Mutating a nanobody against a fungal dienelactone hydrolase domain protein

The target is a dienelactone hydrolase domain-containing protein from Agaricomycetes.

Target sequence: MSACKDCFKGVRHEGTPEGKWEKIAGVDCYISTPSGAYAKEKVLLLLADAFGPVLPNNQLLADDFARNGFKVVAPDYFAGEAVPDEIMNDPERVAKFDIPAWCAKNGNGARRPLIHAVIDALKAEGVTDFGATGYCFGGWYTFDLASDRLIKAASVSHPSFLKSPEDLEKYANNAIAPLLINSCEVDDQFPLAAQAQADAILGNGKFAPGYKRTYWEGCVHGFAVRGDMSDPKVKAGKEGAFEATVQWMKEHL

Starting nanobody, numbered sequentially rather than by an antibody scheme: EVQLVESGGGVVQPGGSLRLSCAASGFTIEYNSLYWYRQAAGIERELIASISVMGNTDYVDSVKGRFTISRDNSENTMYLQMNSLRAEDTGLYYCASAPFFLSGRDEEYYYWGQGTLVTVSS

Predicted starting complex, target first:
């Protein structure tokens, strides 16, 4: 067996985060607010990947949504226990990371109460309309919120932990939020077969609220947050997924 | 220590079947994506099947309908059922595993087995 060091995965993107941290219902939240006028009764929830909103990539992404007119709230629903970003490019540290212990605290909906508490507090402050954009692990929570009808518009990118077709059918049966799925060529968490199942279950007018799926050739799981921007296909995928999400939320949130 | 051990390889006639097993020790497979790769002589190793944490499967076209990947988290083991075998399926079969947050990543993050040989001879 030989080790390959030809590429870095999870490369941080450059920039200085412009939002701020605030506790909402006891949960640390990264908040990015548009500089101009915006609809104060609307919030776009950014439900981060396993690295959490503490990862600068997620903060910069939230800032980009705010530049497009959305008030963004990115709750740290991992309560300070997101996967450490230093393992992103370190196979030895990946091998030592205790995934079962992490998933016992964070998986299978365990963080649902924190997300709900944030939503409830925002409602008490006058927010009436929520959208959600979820990445990897946050895609599962986006589906969960949509099935509970807590959000008006949903976008997921390279979602994790969805059981296909069962969770797609649950969405179709329970949710009223239009759904955008940003998908890619190589993603064993949401593989081509699951992508086809999503189209068959939700596409072609079968899901009346609305459904769209983008597909990004040359991209792998994580592309919407952590892709290598020096690769033109990865850059196109990251920017395309972002643009599609902005248009989706402008249309439906 | 993290270890993946393949078994079930052997010699089989064209049209025959084999079932490969991949037993994990030193970690649990429950939160990992699992993969089967094969390597024919003189060719780079190729991904042929994958199964996600939640059981979503995918296959390359050359094995679709003939091969089935599965996982049994309670036995910490993954399988590849290979039916309607062809001479072209001859090669070393490797199992591999990666944490869910690194799935679709560079193979350098994967745990790898040592391989089990499958020979389909006419």
């Amino acid at each position: 067996m030989s080790a390959c060091k030809d590429c870095f995965k999870g490369v941080r993107h450059e920039g200085t985060p412009e939002g701020k941290w605030e506790k909402i219902a006891g949960v640390d939240c990264y908040i990015s607010t548009p500089s101009g006028a915006y609809a104060k009764e609307k919030v776009l929830l950014l439900l981060a990947d396993a690295f959490g909103p503490v990862l600068p990539n997620n903060q910069l992404l939230a800032d980009d949504f705010a530049r497009n007119g959305f008030k963004v709230v990115a709750p740290d629903y991992f309560a300070g226990e997101a996967v450490p970003d230093e393992i992103m490019n370190d196979p030895e540290r990946v091998a030592k990371f205790d995934i079962p212990a992490w998933c016992a605290k964070n998986g299978n909906g365990a963080r649902r109460p924190l997300i709900h508490a944030v939503i409830d507090a925002l409602k008490a402050e006058g927010v009436t309309d929520f959208g959600a954009t979820g990445y990897c692990f946050g895609g599962w929570y986006t589906f969960d919120l949509a099935s509970d009808r807590l959000i008006k518009a949903a976008s997921v990118s390279h979602p994790s932990f969805l059981k296909s077709p069962e969770d797609l059918e649950k969405y179709a049966n329970n949710a009223i939020a239009p759904l955008l799925i940003n998908s890619c060529e190589v993603d064993d968490q949401f593989p081509l077969a699951a992508q086809a199942q999503a189209d068959a279950i939700l596409g072609n007018g079968k899901f009346a609220p609305g459904y769209k799926r983008t597909y990004w050739e040359g991209c792998v799981h994580g592309f919407a947050v952590r892709g290598d921007m020096s690769d033109p296909k990865v850059k196109a995928g990251k920017e395309g997924a972002f643009e599609a999400t902005v248009q989706w939320m402008k249309e439906h949130l | 220590e993290v270890q993946l051990v393949e078994s079930g390889g052997g010699v089989v006639q064209p049209g025959g079947s084999l079932r490969l097993s991949c037993a994990a020790s030193g970690f649990t497979i429950e939160y990992n994506s699992l993969y089967w790769y094969r390597q024919a002589a003189g060719i780079e190793r190729e991904l042929i099947a994958s199964i996600s944490v939640m059981g979503n499967t995918d296959y390359v076209d050359s094995v679709k309908g003939r091969f089935t990947i599965s996982r049994d988290n309670s036995e910490n083991t993954m399988y590849l059922q290979m039916n309607s075998l062809r001479a072209e399926d001859t090669g070393l079969y490797y199992c591999a595993s990666a944490p869910f947050f690194l799935s679709g990543r560079d193979e350098e993050y994967y745990y790898w087995g040592q391989g089990t040989l499958v020979t389909v001879s006419s």

Every structure and effect described here comes from a computer model's assessment of the interface, not from measurement.

1. What does M54A do to the starting nanobody, whose CDR2 methionine lies against target F161, L162 and K163? It is predicted to improve binding and is carried forward. Alanine still reaches target F161 and K163, which suggests that a long, flexible side chain is unnecessary here.

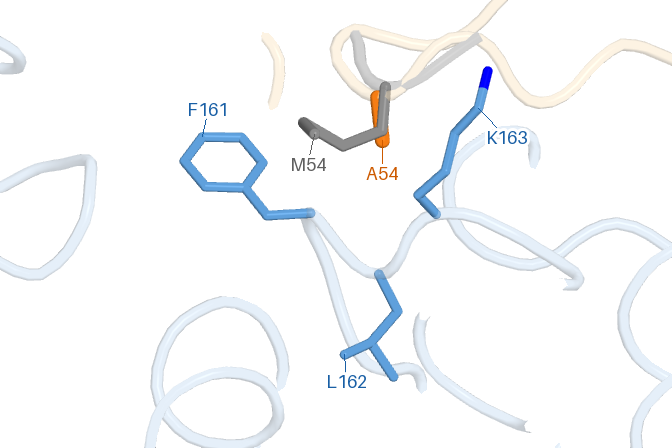
M54A beside target F161, L162 and K163, with the old side chain in gray, the new one in orange and target residues in blue. Throughout, dashed lines are the polar contacts of just the one model drawn; the discussion ignores those that don't recur across predictions.

2. Binder N56, in CDR2, hydrogen-bonds to the backbone of target L162, S164 and Q189 and touches P191. How does N56S fare? It greatly underperforms the best design so far in silico and is dropped. The model cannot place the serine reliably; it is probably too short to reproduce the amide's hydrogen bonds.

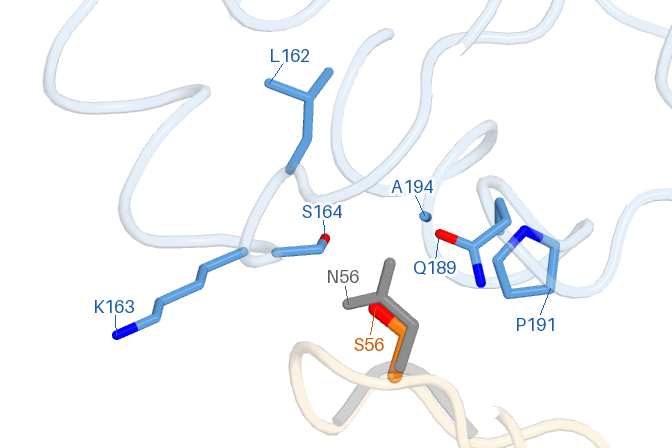
N56S among target L162, S164, Q189 and P191.

3. Binder S33, in CDR1, hydrogen-bonds to target D188 and Q189, while binder V53 rests on target F161. What follows from S33T + V53P? The pair is predicted to boost binding, and both mutations are kept. T33 retains the bond to Q189 and now packs against D188, P53 stays on F161, and binder R105 gains a salt bridge to target D188. More constrained residues may steady the loops, though neither mutation can be credited alone.

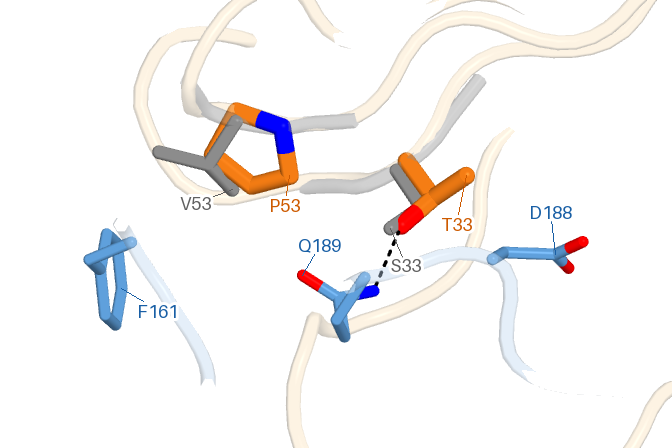
S33T + V53P with target F161, D188 and Q189.

4. What happens with D58S + G104S, given that binder D58 contacts target P191 and binder G104, in CDR3, only grazes target V220? This candidate is more likely to bind, by the model, and becomes the best design so far. S58 remains against P191, while S104 touches target V186 and hydrogen-bonds to the backbone of V186 and D188. Those bonds are a plausible reason, but removing the charge at position 58 could also matter.

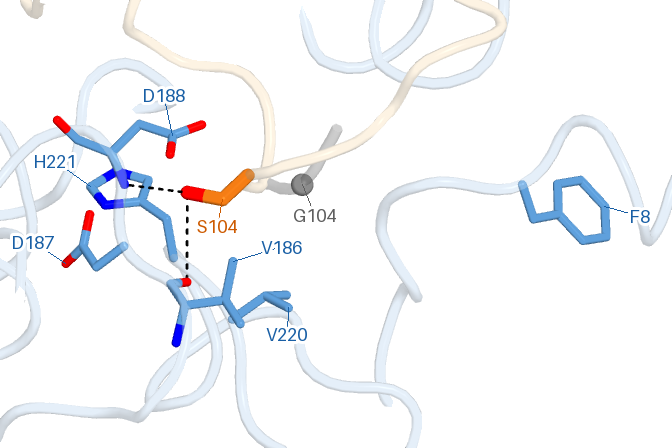
G104S near target V186, D188 and V220.

5. Binder A98, in CDR3, has no consistent contact with the target. What is the effect of A98K? It is predicted to impair binding severely, so alanine stays. The lysine merely brushes target D188, while binder S103 loses a hydrogen bond to target R226 and binder S104 lets go of target V186. The extra bulk seems to displace the loop without forming a useful salt bridge.

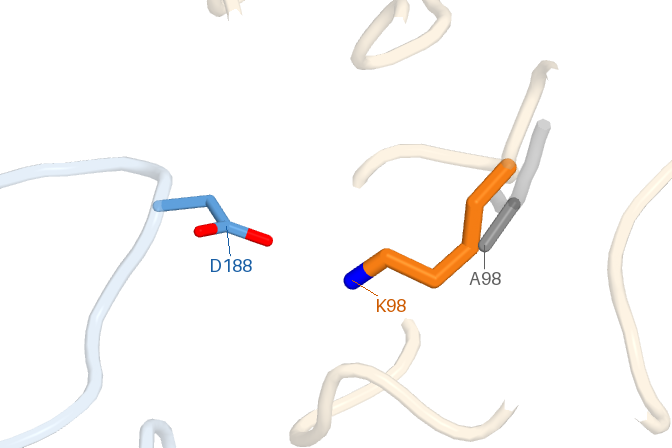
A98K and target D188.

6. Binder E108 forms a salt bridge with target K9. What does reversing its charge with E108R do? The candidate outperforms the best design so far in silico and takes its place. The arginine only skims target P91, and binder F101 and S103 lose hydrogen bonds to target R226. The contacts do not explain this gain.

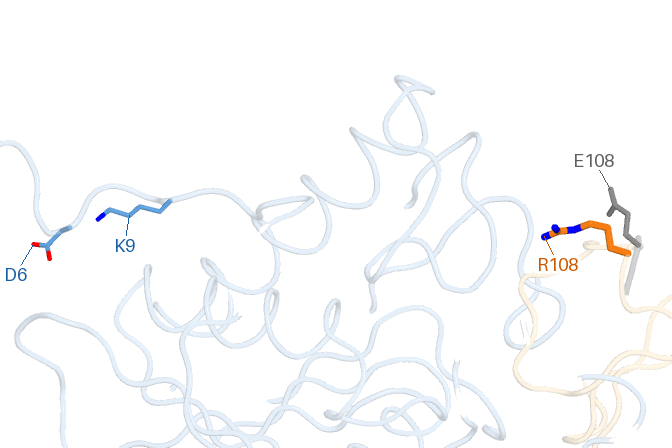
E108R with target D6 and K9.

7. How does F100W compare, when the binder's CDR3 phenylalanine sits among target A50, I99, W102 and F161? Predicted binding is about the same, and F100 is retained. Tryptophan gives up target I99 but adds C136, F137 and S160. This largely hydrophobic pocket apparently accepts a bigger aromatic ring without rewarding the extra contact.

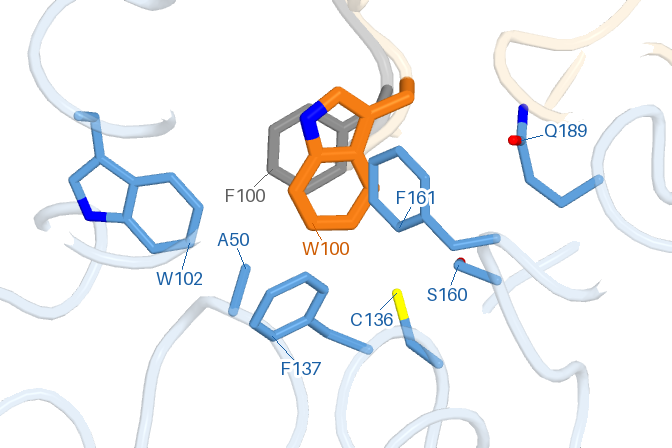
F100W among target A50, W102, C136, F137 and F161.

8. Binder N56 bonds to the backbone of target L162, S164 and Q189, and binder S104 lies against target V186 and bonds to the D188 backbone. What does N56M + S104Y bring? By the model, this candidate is far less likely to bind, and it is set aside. M56 lies along target K163, S164 and P191, and Y104 meets target F8 and V220. Both positions trade hydrogen bonds for packing, so either could be responsible.

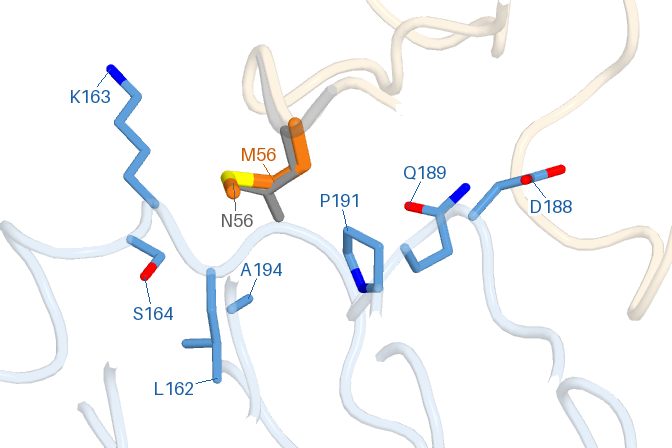
N56M beside target K163, S164, Q189 and P191.

9. What comes of P99T + F100M, where binder P99 touches target I99 and binder F100 fills the pocket by target W102 and F161? The pair is predicted to diminish binding sharply and is not kept. T99 still touches I99, but M100 holds only F161. Poorer filling of the pocket is a likely cause, although losing proline's rigidity may contribute.

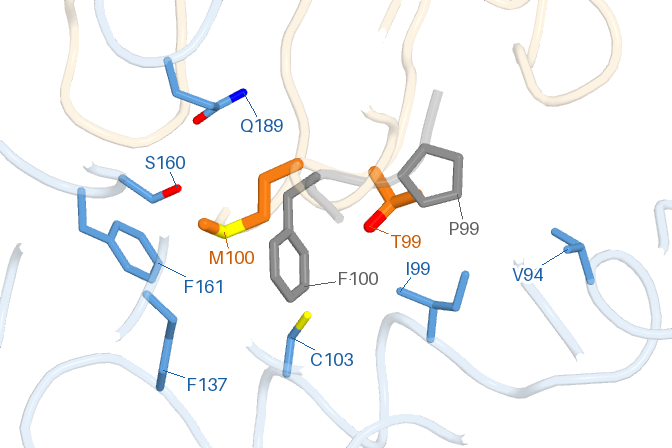
P99T + F100M with target V94, I99, F137 and F161.

10. Binder S103 hydrogen-bonds to the backbone of target H221, and binder R108 just reaches target P91. How does S103N + R108K perform? It roughly ties in silico, leaving the best design so far in place. N103 contacts target V220 and bonds to R226, while K108 remains at the fringe of P91. One hydrogen bond may substitute for another, and lysine preserves the positive charge.

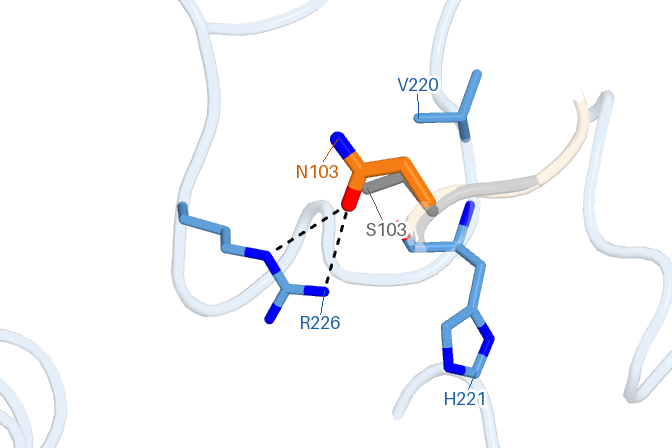
S103N near target V220, H221 and R226.

11. With binder P99 against target I99 and binder S103 bonded to the target's H221 backbone, what does P99A + S103T do? It is predicted to impair binding, and neither mutation is adopted. A99 makes only glancing contact with target V94 and I99, and T103 finds no lasting partner. Both positions appear to loosen their hold, and their shares of the loss cannot be separated.

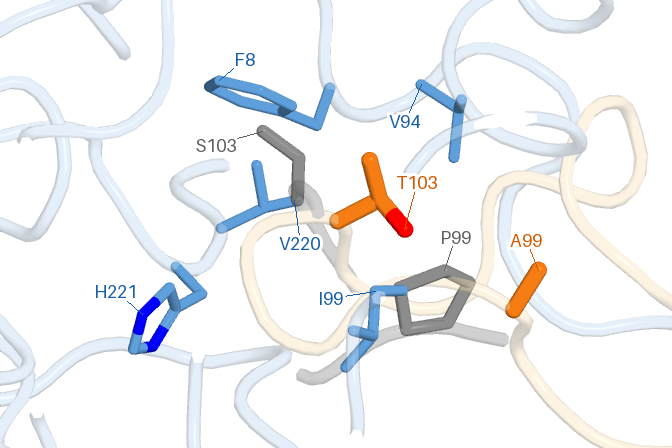
P99A + S103T with target V94, I99, V220 and H221.

12. N56I puts a branched hydrocarbon in place of the binder amide that bonds to the backbone of target L162, S164 and Q189. What is the result? The candidate underperforms in silico by a wide margin and is discarded. Isoleucine rests against target S164, P191 and A194, but its side chain cannot hydrogen-bond. Packing seems a poor replacement for those polar links.

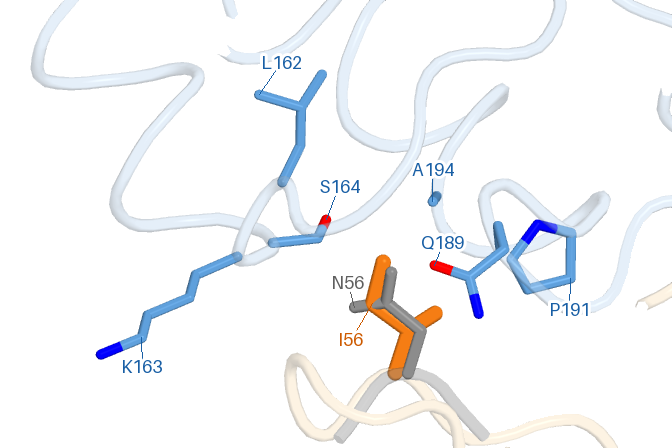
N56I among target S164, Q189, P191 and A194.

13. What does S103N do alone, replacing the binder serine that bonds to the target's H221 backbone? The model finds it about as likely to bind as the best design so far, which keeps its serine. N103 settles against target V220, and binder F100 picks up target F137. The bond to H221 therefore looks replaceable.

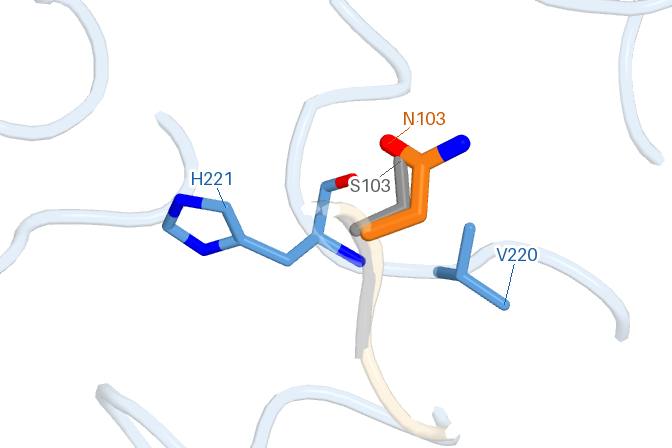
S103N beside target V220 and H221.

14. Binder F100 contacts target A50, I99, W102 and F161, and binder L102 leans on target M88. How does F100L + L102I fare? It is predicted to diminish binding greatly and is left behind. L100 retains only F161, I102 has no stable contact, and binder F101 loses target M88 and F97. Together the mutations appear to unseat the hydrophobic tip of CDR3, even though both new residues are nonpolar.

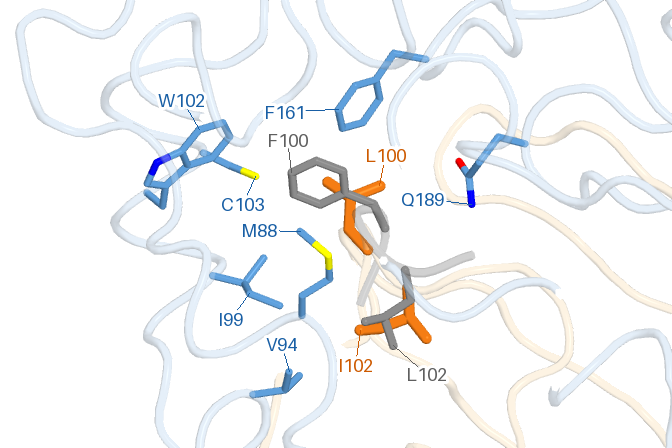
F100L + L102I with target M88, I99, W102 and F161.

15. What about F100L + Y111W, which changes the same pocket residue along with a binder tyrosine that touches target A95 and bonds to its backbone? This candidate is much less likely to bind, by the model, and is not carried forward. L100 meets target F137, F161 and Q189 but misses A50, I99 and W102, while W111 loses the bond and scarcely reaches A95. As in candidates 9 and 14, the missing aromatic ring is a suspect, but a second mutation clouds the attribution.

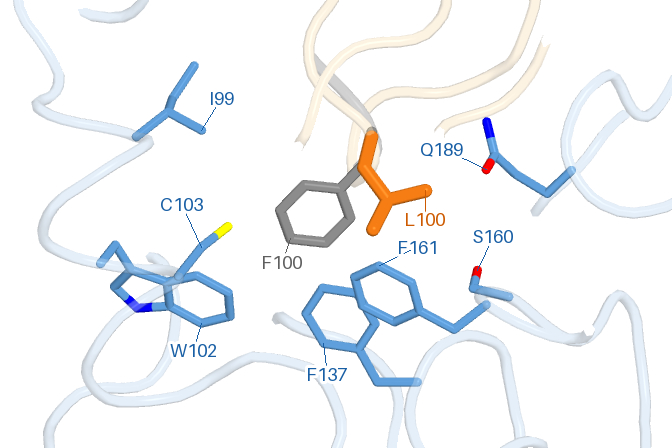
F100L among target W102, F137, F161 and Q189.

16. Binder F100 sits against target A50, I99, W102 and F161, and binder R108 grazes target P91. Where does F100W + R108K rank? It is about level in silico, so the best design so far stands. W100 again exchanges target I99 for C136, F137 and S160, and its backbone bonds to Q189; K108 rests on P91. Losses elsewhere, including binder A54's contact with target K163, may offset these additions.

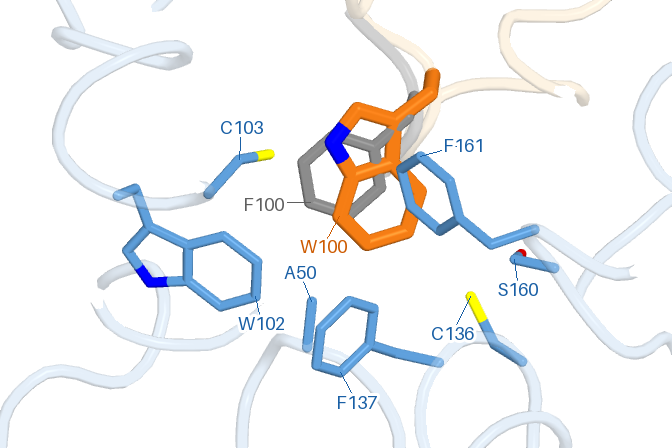
F100W with target A50, W102, F137, S160 and F161.

17. What happens when N56K places a long, charged side chain where the binder's asparagine bonds to the backbone of target L162, S164 and Q189? The mutation is predicted to impair binding severely and is dropped. No reliable placement emerges for the lysine. Taken with serine, methionine and isoleucine, this suggests that the site depends on asparagine's length and its ability both to donate and to accept hydrogen bonds.

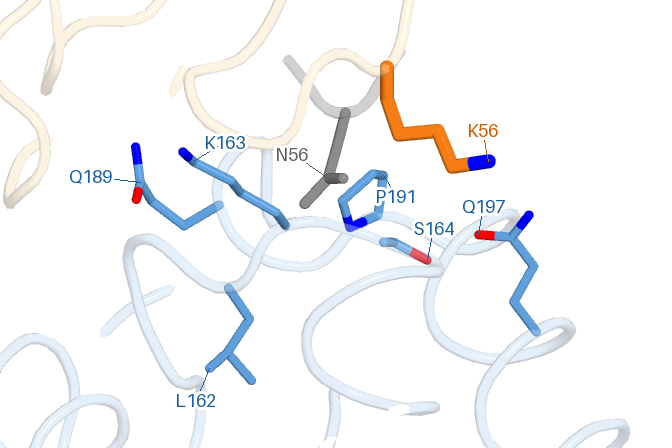
N56K near target L162, K163, S164 and Q189.

The best design overall is candidate 6, which carries S33T + V53P + M54A + D58S + G104S + E108R. It far outperforms the starting nanobody in silico, and its interface is predicted with confidence.

Final sequence: EVQLVESGGGVVQPGGSLRLSCAASGFTIEYNTLYWYRQAAGIERELIASISPAGNTSYVDSVKGRFTISRDNSENTMYLQMNSLRAEDTGLYYCASAPFFLSSRDERYYYWGQGTLVTVSS

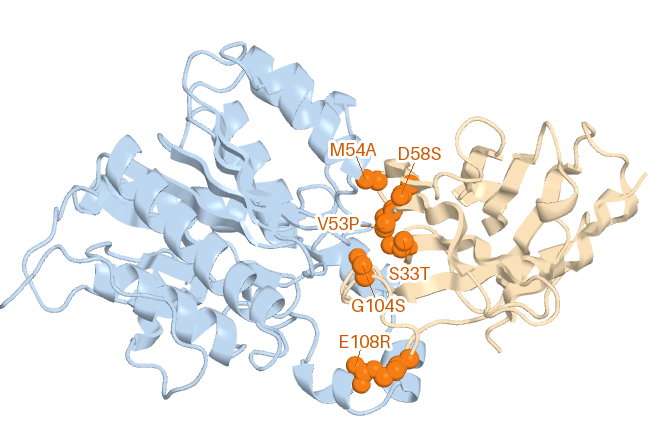
The whole final complex, with the target in pale blue, the binder in pale orange and side chains that differ from the start as orange spheres.

Against this target, the predictions favor a hydrophobic CDR3 tip supported by well-placed hydrogen bonds. Binder position 100 does best with an aromatic ring, phenylalanine or tryptophan, in the pocket formed by target A50, W102 and F161. Binder P99, F101, L102, Y109 and Y111 cover the adjoining surface around target M88, V94, A95 and I99, though their individual contributions are not isolated.

The clearest polar preference is asparagine at binder position 56, bonded to the backbone of target L162, S164 and Q189. Nearby, binder T33, Y35, S104 and R105 engage target D188 and Q189 through hydrogen bonds and a salt bridge. On the binder, the model also prefers alanine to methionine at 54, accepts serine or asparagine at 103, and favors arginine over glutamate at 108, with lysine apparently as suitable.

The changes to avoid, by these predictions, are replacing binder N56, putting lysine at 98, and combinations that remove the ring at 100 or the proline at 99.